# Designing a minibinder against RidA

The target is the enamine deaminase RidA from Sphingomonadaceae.

Target sequence: MAEIERINPDTLPDAGAMGYSQVTTCTPGKMIFISGQVAWTPGGDPPPDNIAEQARLASANLGKALESAGAGPENIVSARAFVVDYTEEKGNAAFGPILEFLGGNQVAFTLIGCSALAAPDLMIEIEAIAVV

Starting binder sequence: SLSEEAKEFLAEAQKKFNEIYDDFLKTGKDPEELLLELMKELFAEASKEFPSDEVDKLDSEIMKMYIDTMMKVKNN

Computed backbone of the complex, before any changes:
């Protein structure tokens, strides 16, 4: 299995206090590239009407994608979240469920505001790269 | 704006974060796992017990309490 190191150097702000890492490294292994996950289900249910619940569902879907590749949240090295019409409230509301899903595994993380996602009722999309 | 029930929930949440910080000051035991577990419990309760139009604000405030508490621990 690949070895993952999570690094917050003293020369950068302490991302660990914020729940993520400034840097991750890994030894060579099986790289896992996961398409952005959104708050959709196989049954076609409408997405939840708030970003916190959409983030929770998108994170659960990310977990399913990881599982299909023989991985879990502990194998994630990098993730990005895309938030429609970003505000600080939305960012905090979304990042909490993502942090919960990560279970203390502090990934390299980027959160970006955007104008829209693939459908008008989607509020967040989460993509990740993992290694095993 | 938040309902009175939601404001009471946040007041109780802040009290719980403060209690974990106070225990850290008394014992020196690393509180990070307890803080993460508290945050998870509060998110679950907010999602279950409050209307969807309050959930984002509640989660945002809980996340701020978690970060603030972690910053105080790290700066101690």
């Amino acid at each position: 299995m690949a070895e993952i190191e999570r690094i917050n150097p003293d020369t950068l702000p302490d991302a660990g206090a914020m729940g993520y890492s400034q840097v991750t490294t890994c030894t060579p292994g099986k790289m896992i590239f996961i398409s952005g996950q959104v708050a959709w289900t196989p049954g076609g249910d409408p997405p939840p009407d708030n970003i916190a619940e959409q983030a929770r569902l998108a994170s659960a879907n990310l977990g399913k994608a990881l599982e299909s590749a023989g991985a879990g949240p502990e194998n994630i090295v990098s993730a990005r979240a895309f938030v429609v019409d970003y505000t600080e409230e939305k960012g905090n509301a979304a990042f909490g469920p993502i942090l919960e899903f990560l279970g203390g595994n502090q990934v390299a993380f980027t959160l970006i505001g955007c104008s829209a996602l693939a459908a008008p009722d989607l509020m967040i999309e989460i993509e990740a790269i993992a290694v095993v | 704006s938040l309902s009175e029930e939601a404001k009471e929930f946040l007041a109780e949440a802040q009290k719980k974060f403060n209690e974990i910080y106070d225990d850290f000051l008394k014992t020196g035991k690393d509180p990070e796992e307890l803080l993460l577990e508290l945050m998870k419990e509060l998110f679950a309760e907010a999602s279950k017990e409050f209307p969807s139009d309050e959930v984002d604000k509640l989660d945002s405030e809980i996340m701020k309490m978690y970060i603030d508490t972690m910053m105080k621990v790290k700066n101690n």

All structures and outcomes here are computed predictions, and none comes from a laboratory measurement.

## 1. Mutant L36F/K74R

Problem: How does the starting binder respond to L36F/K74R, in helices 2 and 3 respectively?

Solution: It ranks better and becomes the running best. L36 only grazes target G103 and G104, whereas the larger F36 rests against both and L99. R74 keeps lysine's contact with target A17, adds G16 and forms a salt bridge with D14. Binder M70 also gains target A17. Either edit could account for the improvement.

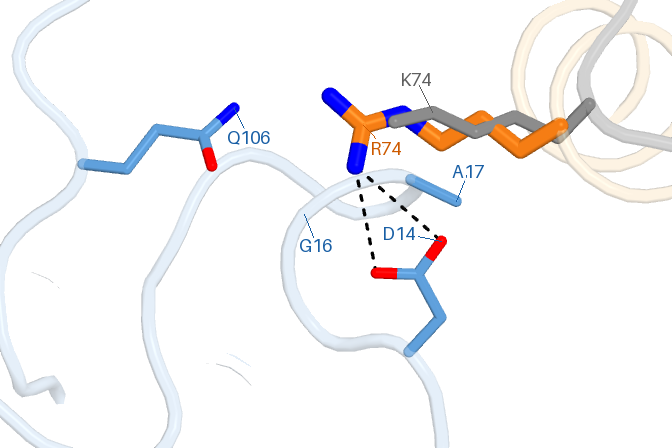
K74R near target D14, G16 and A17, with the old side chain gray, the new one orange and target residues blue. Only one of the repeated predictions is pictured each time, with dashes for its possible hydrogen bonds; only those that persist from model to model count as bonds in the text.

## 2. Mutant M63L

Problem: What does M63L do in helix 3?

Solution: The edit is predicted to be helpful and is kept. Both side chains contact target N92 and F95, but leucine trades L99 for G96. A branched, less flexible hydrophobic residue may fit this target helix more neatly.

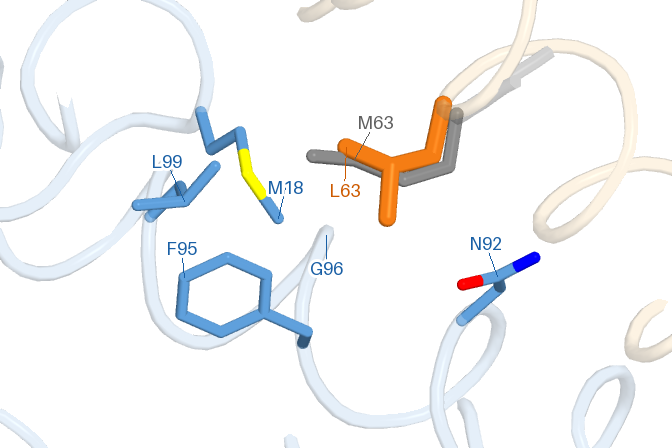
M63L beside target N92, F95, G96 and L99.

## 3. Mutant F43L

Problem: F43L removes an aromatic ring from helix 2. How does it fare?

Solution: It comes out ahead in the prediction and is carried forward. Leucine stays against target G96 but gives up E100, and binder L63 loses target G96. These losses do not explain the gain.

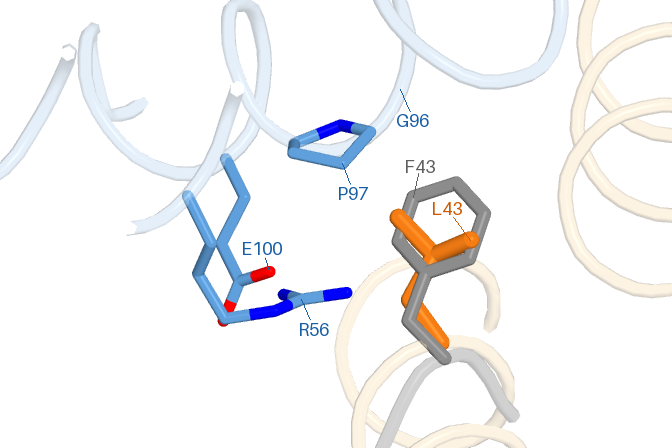
F43L with target G96, P97 and E100.

## 4. Mutant R74P

Problem: What follows from R74P, near the end of helix 3?

Solution: The mutant ranks worse, so R74 stays. Arginine's salt bridge to target D14 and its packing against G16 and A17 all disappear. Proline has neither the reach nor the charge, and may also disturb the helix. Binder M39 gains target L99, evidently too little to compensate.

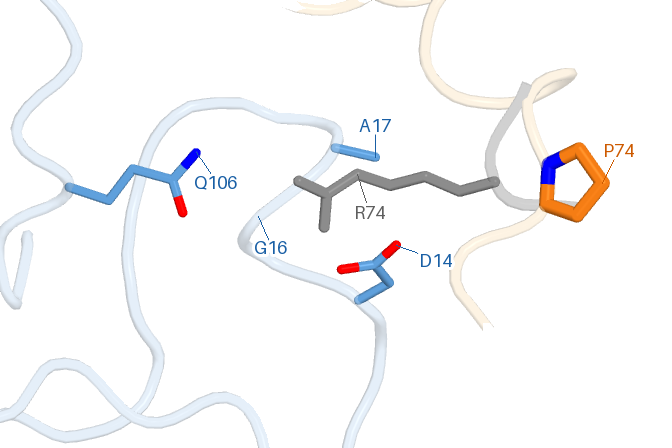
R74P near target D14, G16 and A17.

## 5. Mutant I67L/R74G

Problem: How does I67L/R74G, in helix 3, compare with the running best?

Solution: It comes out behind in the prediction, and neither edit is kept. L67 contacts target M18 as isoleucine does, while G74 lets go of target D14, G16 and A17. Losing arginine is the likelier cause, given R74P, although I67L is not tested alone.

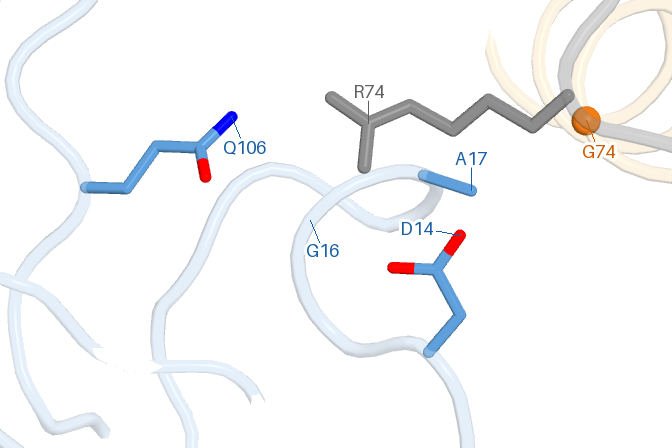
R74G with target D14, G16 and A17.

## 6. Mutant S60K

Problem: S60K puts a long, positive side chain on helix 3. What happens?

Solution: The mutant ranks far worse and is dropped. Serine sits against target E89 and hydrogen-bonds to N92. With lysine, the binder cannot be placed reliably, so its contacts are unknown. Lysine may be too large for the site, despite the acidic target residues nearby.

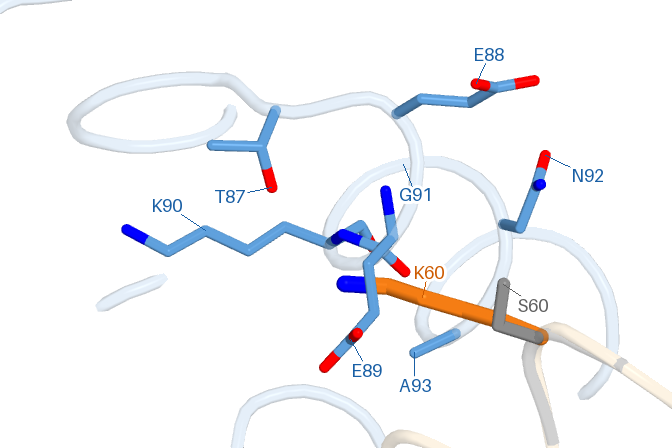
S60K laid onto the earlier design's pose, near target E88, E89 and N92.

## 7. Mutant L43P

Problem: What is the effect of L43P in helix 2?

Solution: It is predicted to be harmful, and L43 remains. Proline leaves target G96 and only brushes R56. Binder M39 picks up target G96, while binder D59 loses target A52. Because proline cannot donate a backbone hydrogen bond, these shifts may reflect a distorted helix.

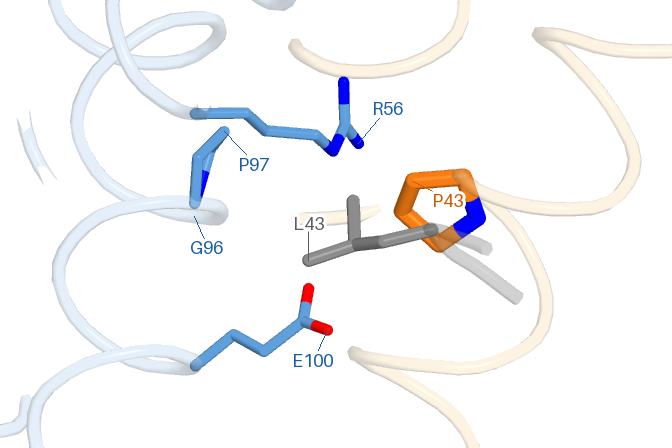
L43P beside target R56 and G96.

## 8. Mutant F36H

Problem: F36H exchanges one ring for another. Where does it rank?

Solution: It ranks far worse and is discarded. Phenylalanine lies against target L99, G103 and G104, whereas histidine merely skims these and E100. Binder M70 also loses target A17. A patch of leucine and glycine backbone probably suits a nonpolar ring better than a smaller, polar one.

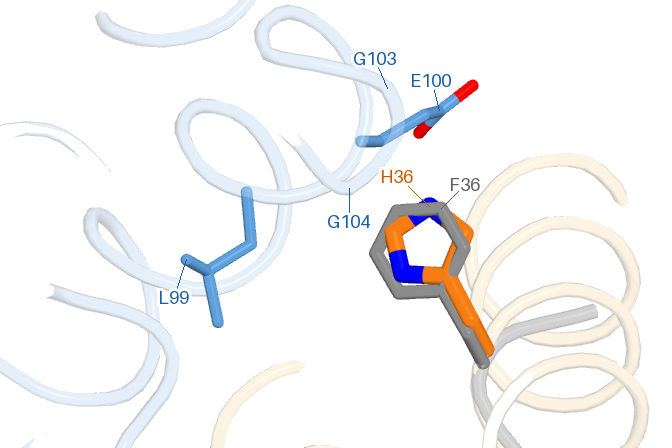
F36H with target L99, E100, G103 and G104.

## 9. Mutant F36Q

Problem: How does a flexible amide, F36Q, do at the same position?

Solution: It falls far behind in the prediction, so F36 stays. Of phenylalanine's contacts, only a faint one with target G104 survives, although binder M39 gains target L99. Leucine, histidine and glutamine all engage this patch loosely, suggesting that both size and hydrophobicity matter.

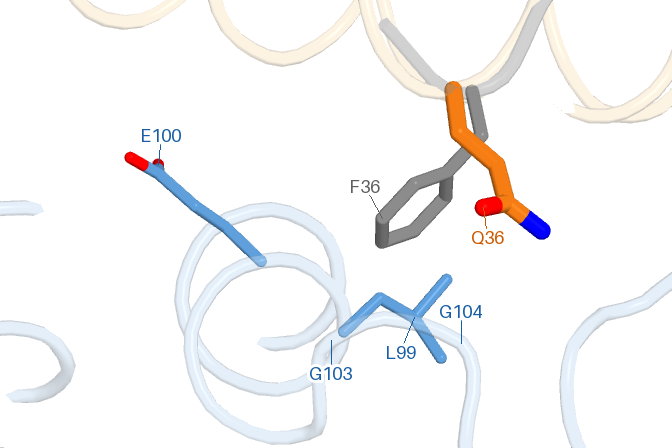
F36Q near target L99, G103 and G104.

## 10. Mutant S60H

Problem: What does S60H do to the running best?

Solution: The mutant ranks worse and is not kept. Histidine preserves the hydrogen bond to target N92 and the contact with E89, and adds packing against E88 and N92. The extra contacts do not explain the decline, though the ring may crowd the site.

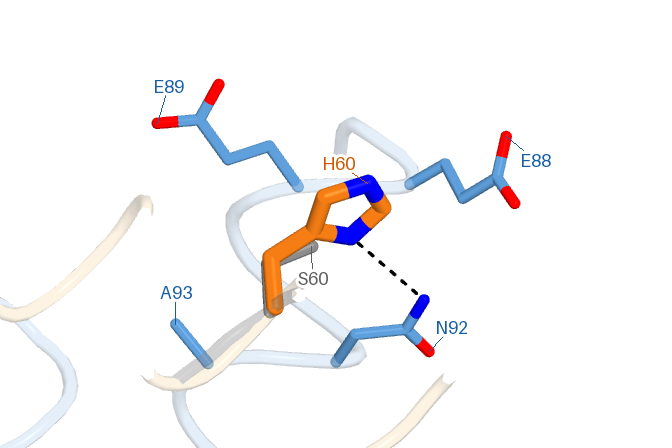
S60H beside target E88, E89 and N92.

## 11. Mutant S47D

Problem: S47D adds a negative charge to helix 2. What is the result?

Solution: The ranking is about the same, and S47 stays. Serine's hydrogen bond to target E53 gives way to a salt bridge with R56, but binder D59 loses its own bridge to that arginine. The gain and losses plausibly cancel.

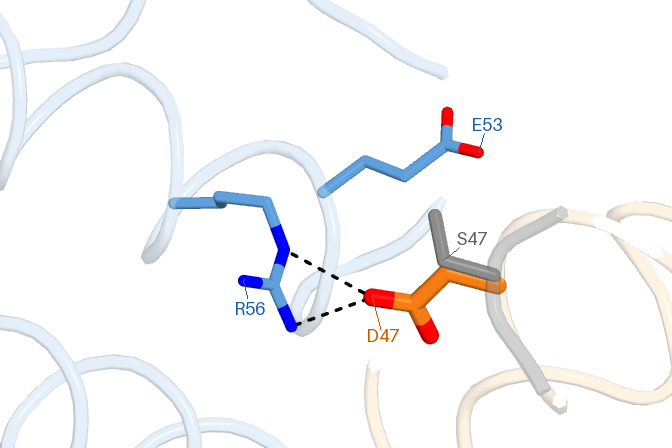
S47D with target E53 and R56.

## 12. Mutant S47Q

Problem: What about a longer, neutral side chain there, S47Q?

Solution: It is predicted to be harmless but no improvement, and is not adopted. Glutamine lies against target R56 and hydrogen-bonds to it instead of E53. The position seems to tolerate different polar residues.

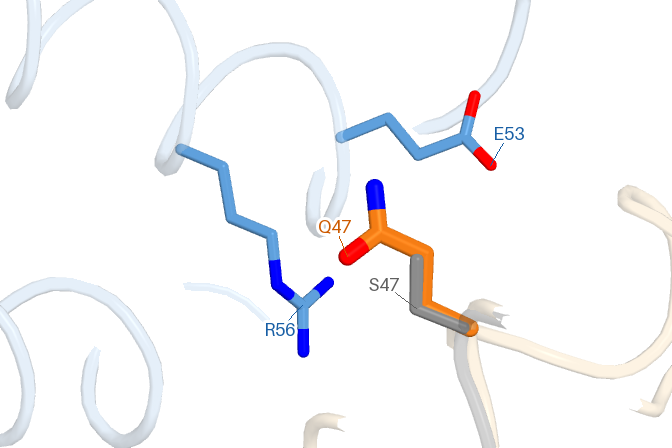
S47Q near target E53 and R56.

## 13. Mutant Y66V

Problem: How does Y66V in helix 3 fare?

Solution: It comes out behind in the prediction, so Y66 is retained. Tyrosine only grazes target L99, and valine makes no lasting target contact. So small a loss explains little; valine may support the helix or the binder's own packing less well.

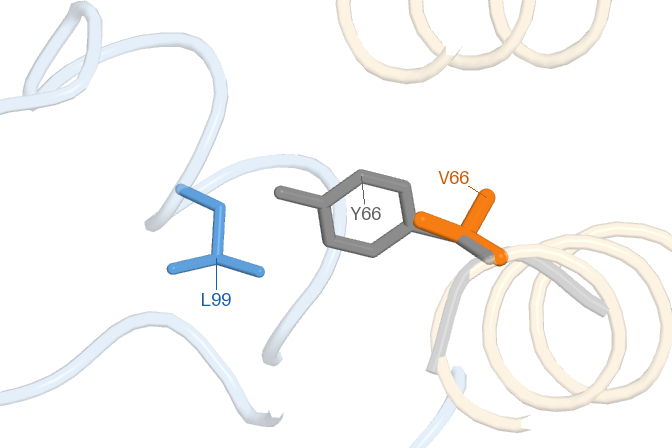
Y66V beside target L99.

## 14. Mutant M39Q

Problem: M39Q puts a polar residue of similar length into helix 2. What follows?

Solution: The edit is predicted to be very harmful and is rejected. Methionine lightly touches target G96, L99 and E100, and glutamine brushes only G96. Such faint contacts hardly account for the drop. One possibility is that the amide becomes buried without hydrogen-bond partners.

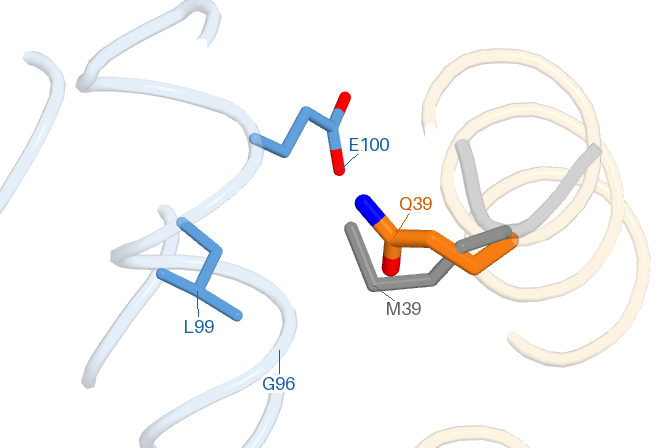
M39Q with target G96, L99 and E100.

## 15. Mutant D59Y

Problem: D59Y replaces an acid with an aromatic residue in helix 3. How does it rank?

Solution: It ranks better and becomes the running best. Tyrosine keeps target A52 and A93, reaches P97, and replaces the salt bridge to R56 with a hydrogen bond. Binder S47 loses its bond to target E53. Covering the nonpolar alanine and proline surface probably outweighs those losses.

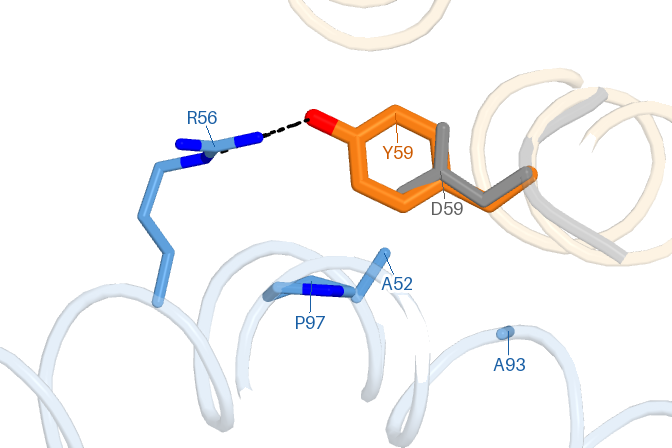
D59Y among target A52, R56, A93 and P97.

## 16. Mutant D56L/M70F

Problem: What comes of D56L/M70F, both in helix 3?

Solution: The mutant lands far behind in the prediction, and both edits are dropped. D56 hydrogen-bonds to the backbone of target I51 and A52 and contacts N50, I51 and A93. Leucine cannot make those bonds and touches only target I51 and E89. F70 keeps methionine's contact with target A17, but binder R74 loses it, and binder K57 loses target E89. The missing backbone bonds are a likely cause, though the edits are not separated.

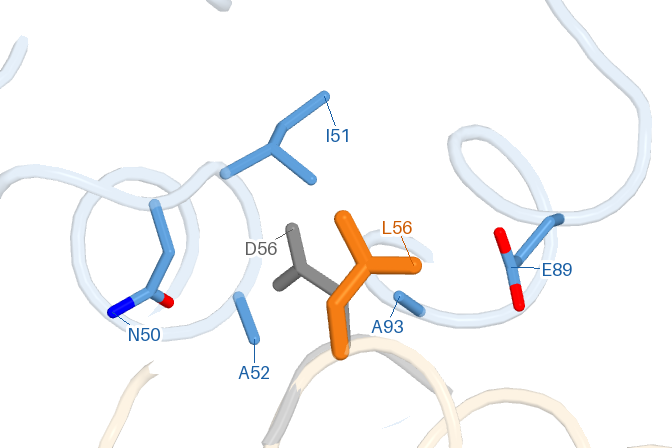
D56L near target N50, I51, A52, E89 and A93.

## 17. Mutant K57R

Problem: Where does K57R, in helix 3, leave the design?

Solution: It comes out about level in the prediction, and K57 stays. Both long, positive side chains rest against target E89, so they appear interchangeable.

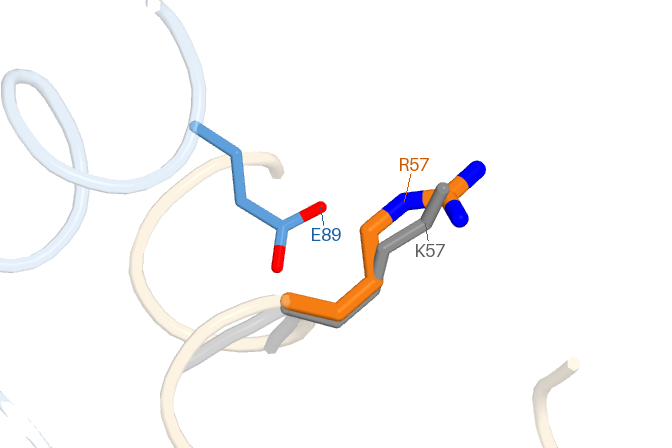
K57R beside target E89.

## 18. Mutant S60Y

Problem: What is the outcome of S60Y?

Solution: It ranks far worse, so S60 remains. Tyrosine contacts target E88, E89 and N92 but lacks serine's hydrogen bond to N92, and binder K57 loses target E89. Every larger residue tried here falls behind, which suggests limited room. Histidine may suffer least because it keeps the bond.

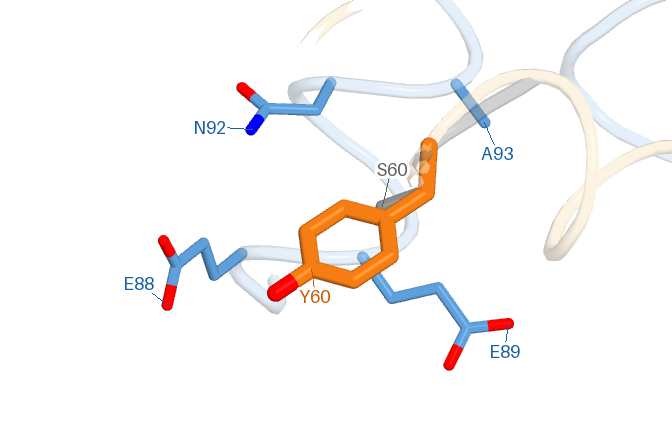
S60Y with target E88, E89 and N92.

## The overall best design

The best design carries L36F/F43L/D59Y/M63L/K74R. It ranks far better than the start, and its interface is predicted with confidence.

Final binder sequence: SLSEEAKEFLAEAQKKFNEIYDDFLKTGKDPEELLFELMKELLAEASKEFPSDEVDKLYSEILKMYIDTMMKVRNN

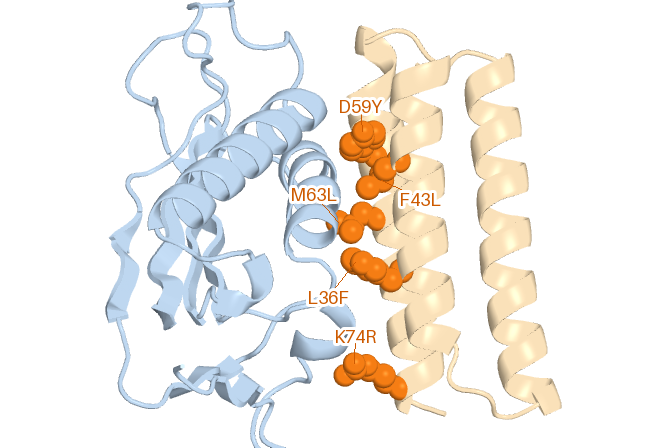
The whole final complex, with the target pale blue, the binder pale orange and side chains that differ from the start as orange spheres.

## What this target wants from a binder

On binder helix 2, the predictions favor hydrophobic side chains: phenylalanine at 36 against target L99, G103 and G104, leucine at 43 against target G96, and methionine at 39 despite its light contacts.

On helix 3, they favor aspartate at 56 for the backbone of target I51 and A52, tyrosine at 59 for target A52, R56, A93 and P97, and a small serine at 60 for target N92. Leucine suits 63, beside target F95, and arginine appears to suit 74, opposite target D14. Nonpolar binder I67 and M70 cover target M18 and A17.

Binder positions 47 and 57 tolerate the polar replacements tried. The predictions argue against bulk at 60, polar residues at 36 or 39, proline at 43, valine at 66, and giving up the polar bonds made by 56 and 74.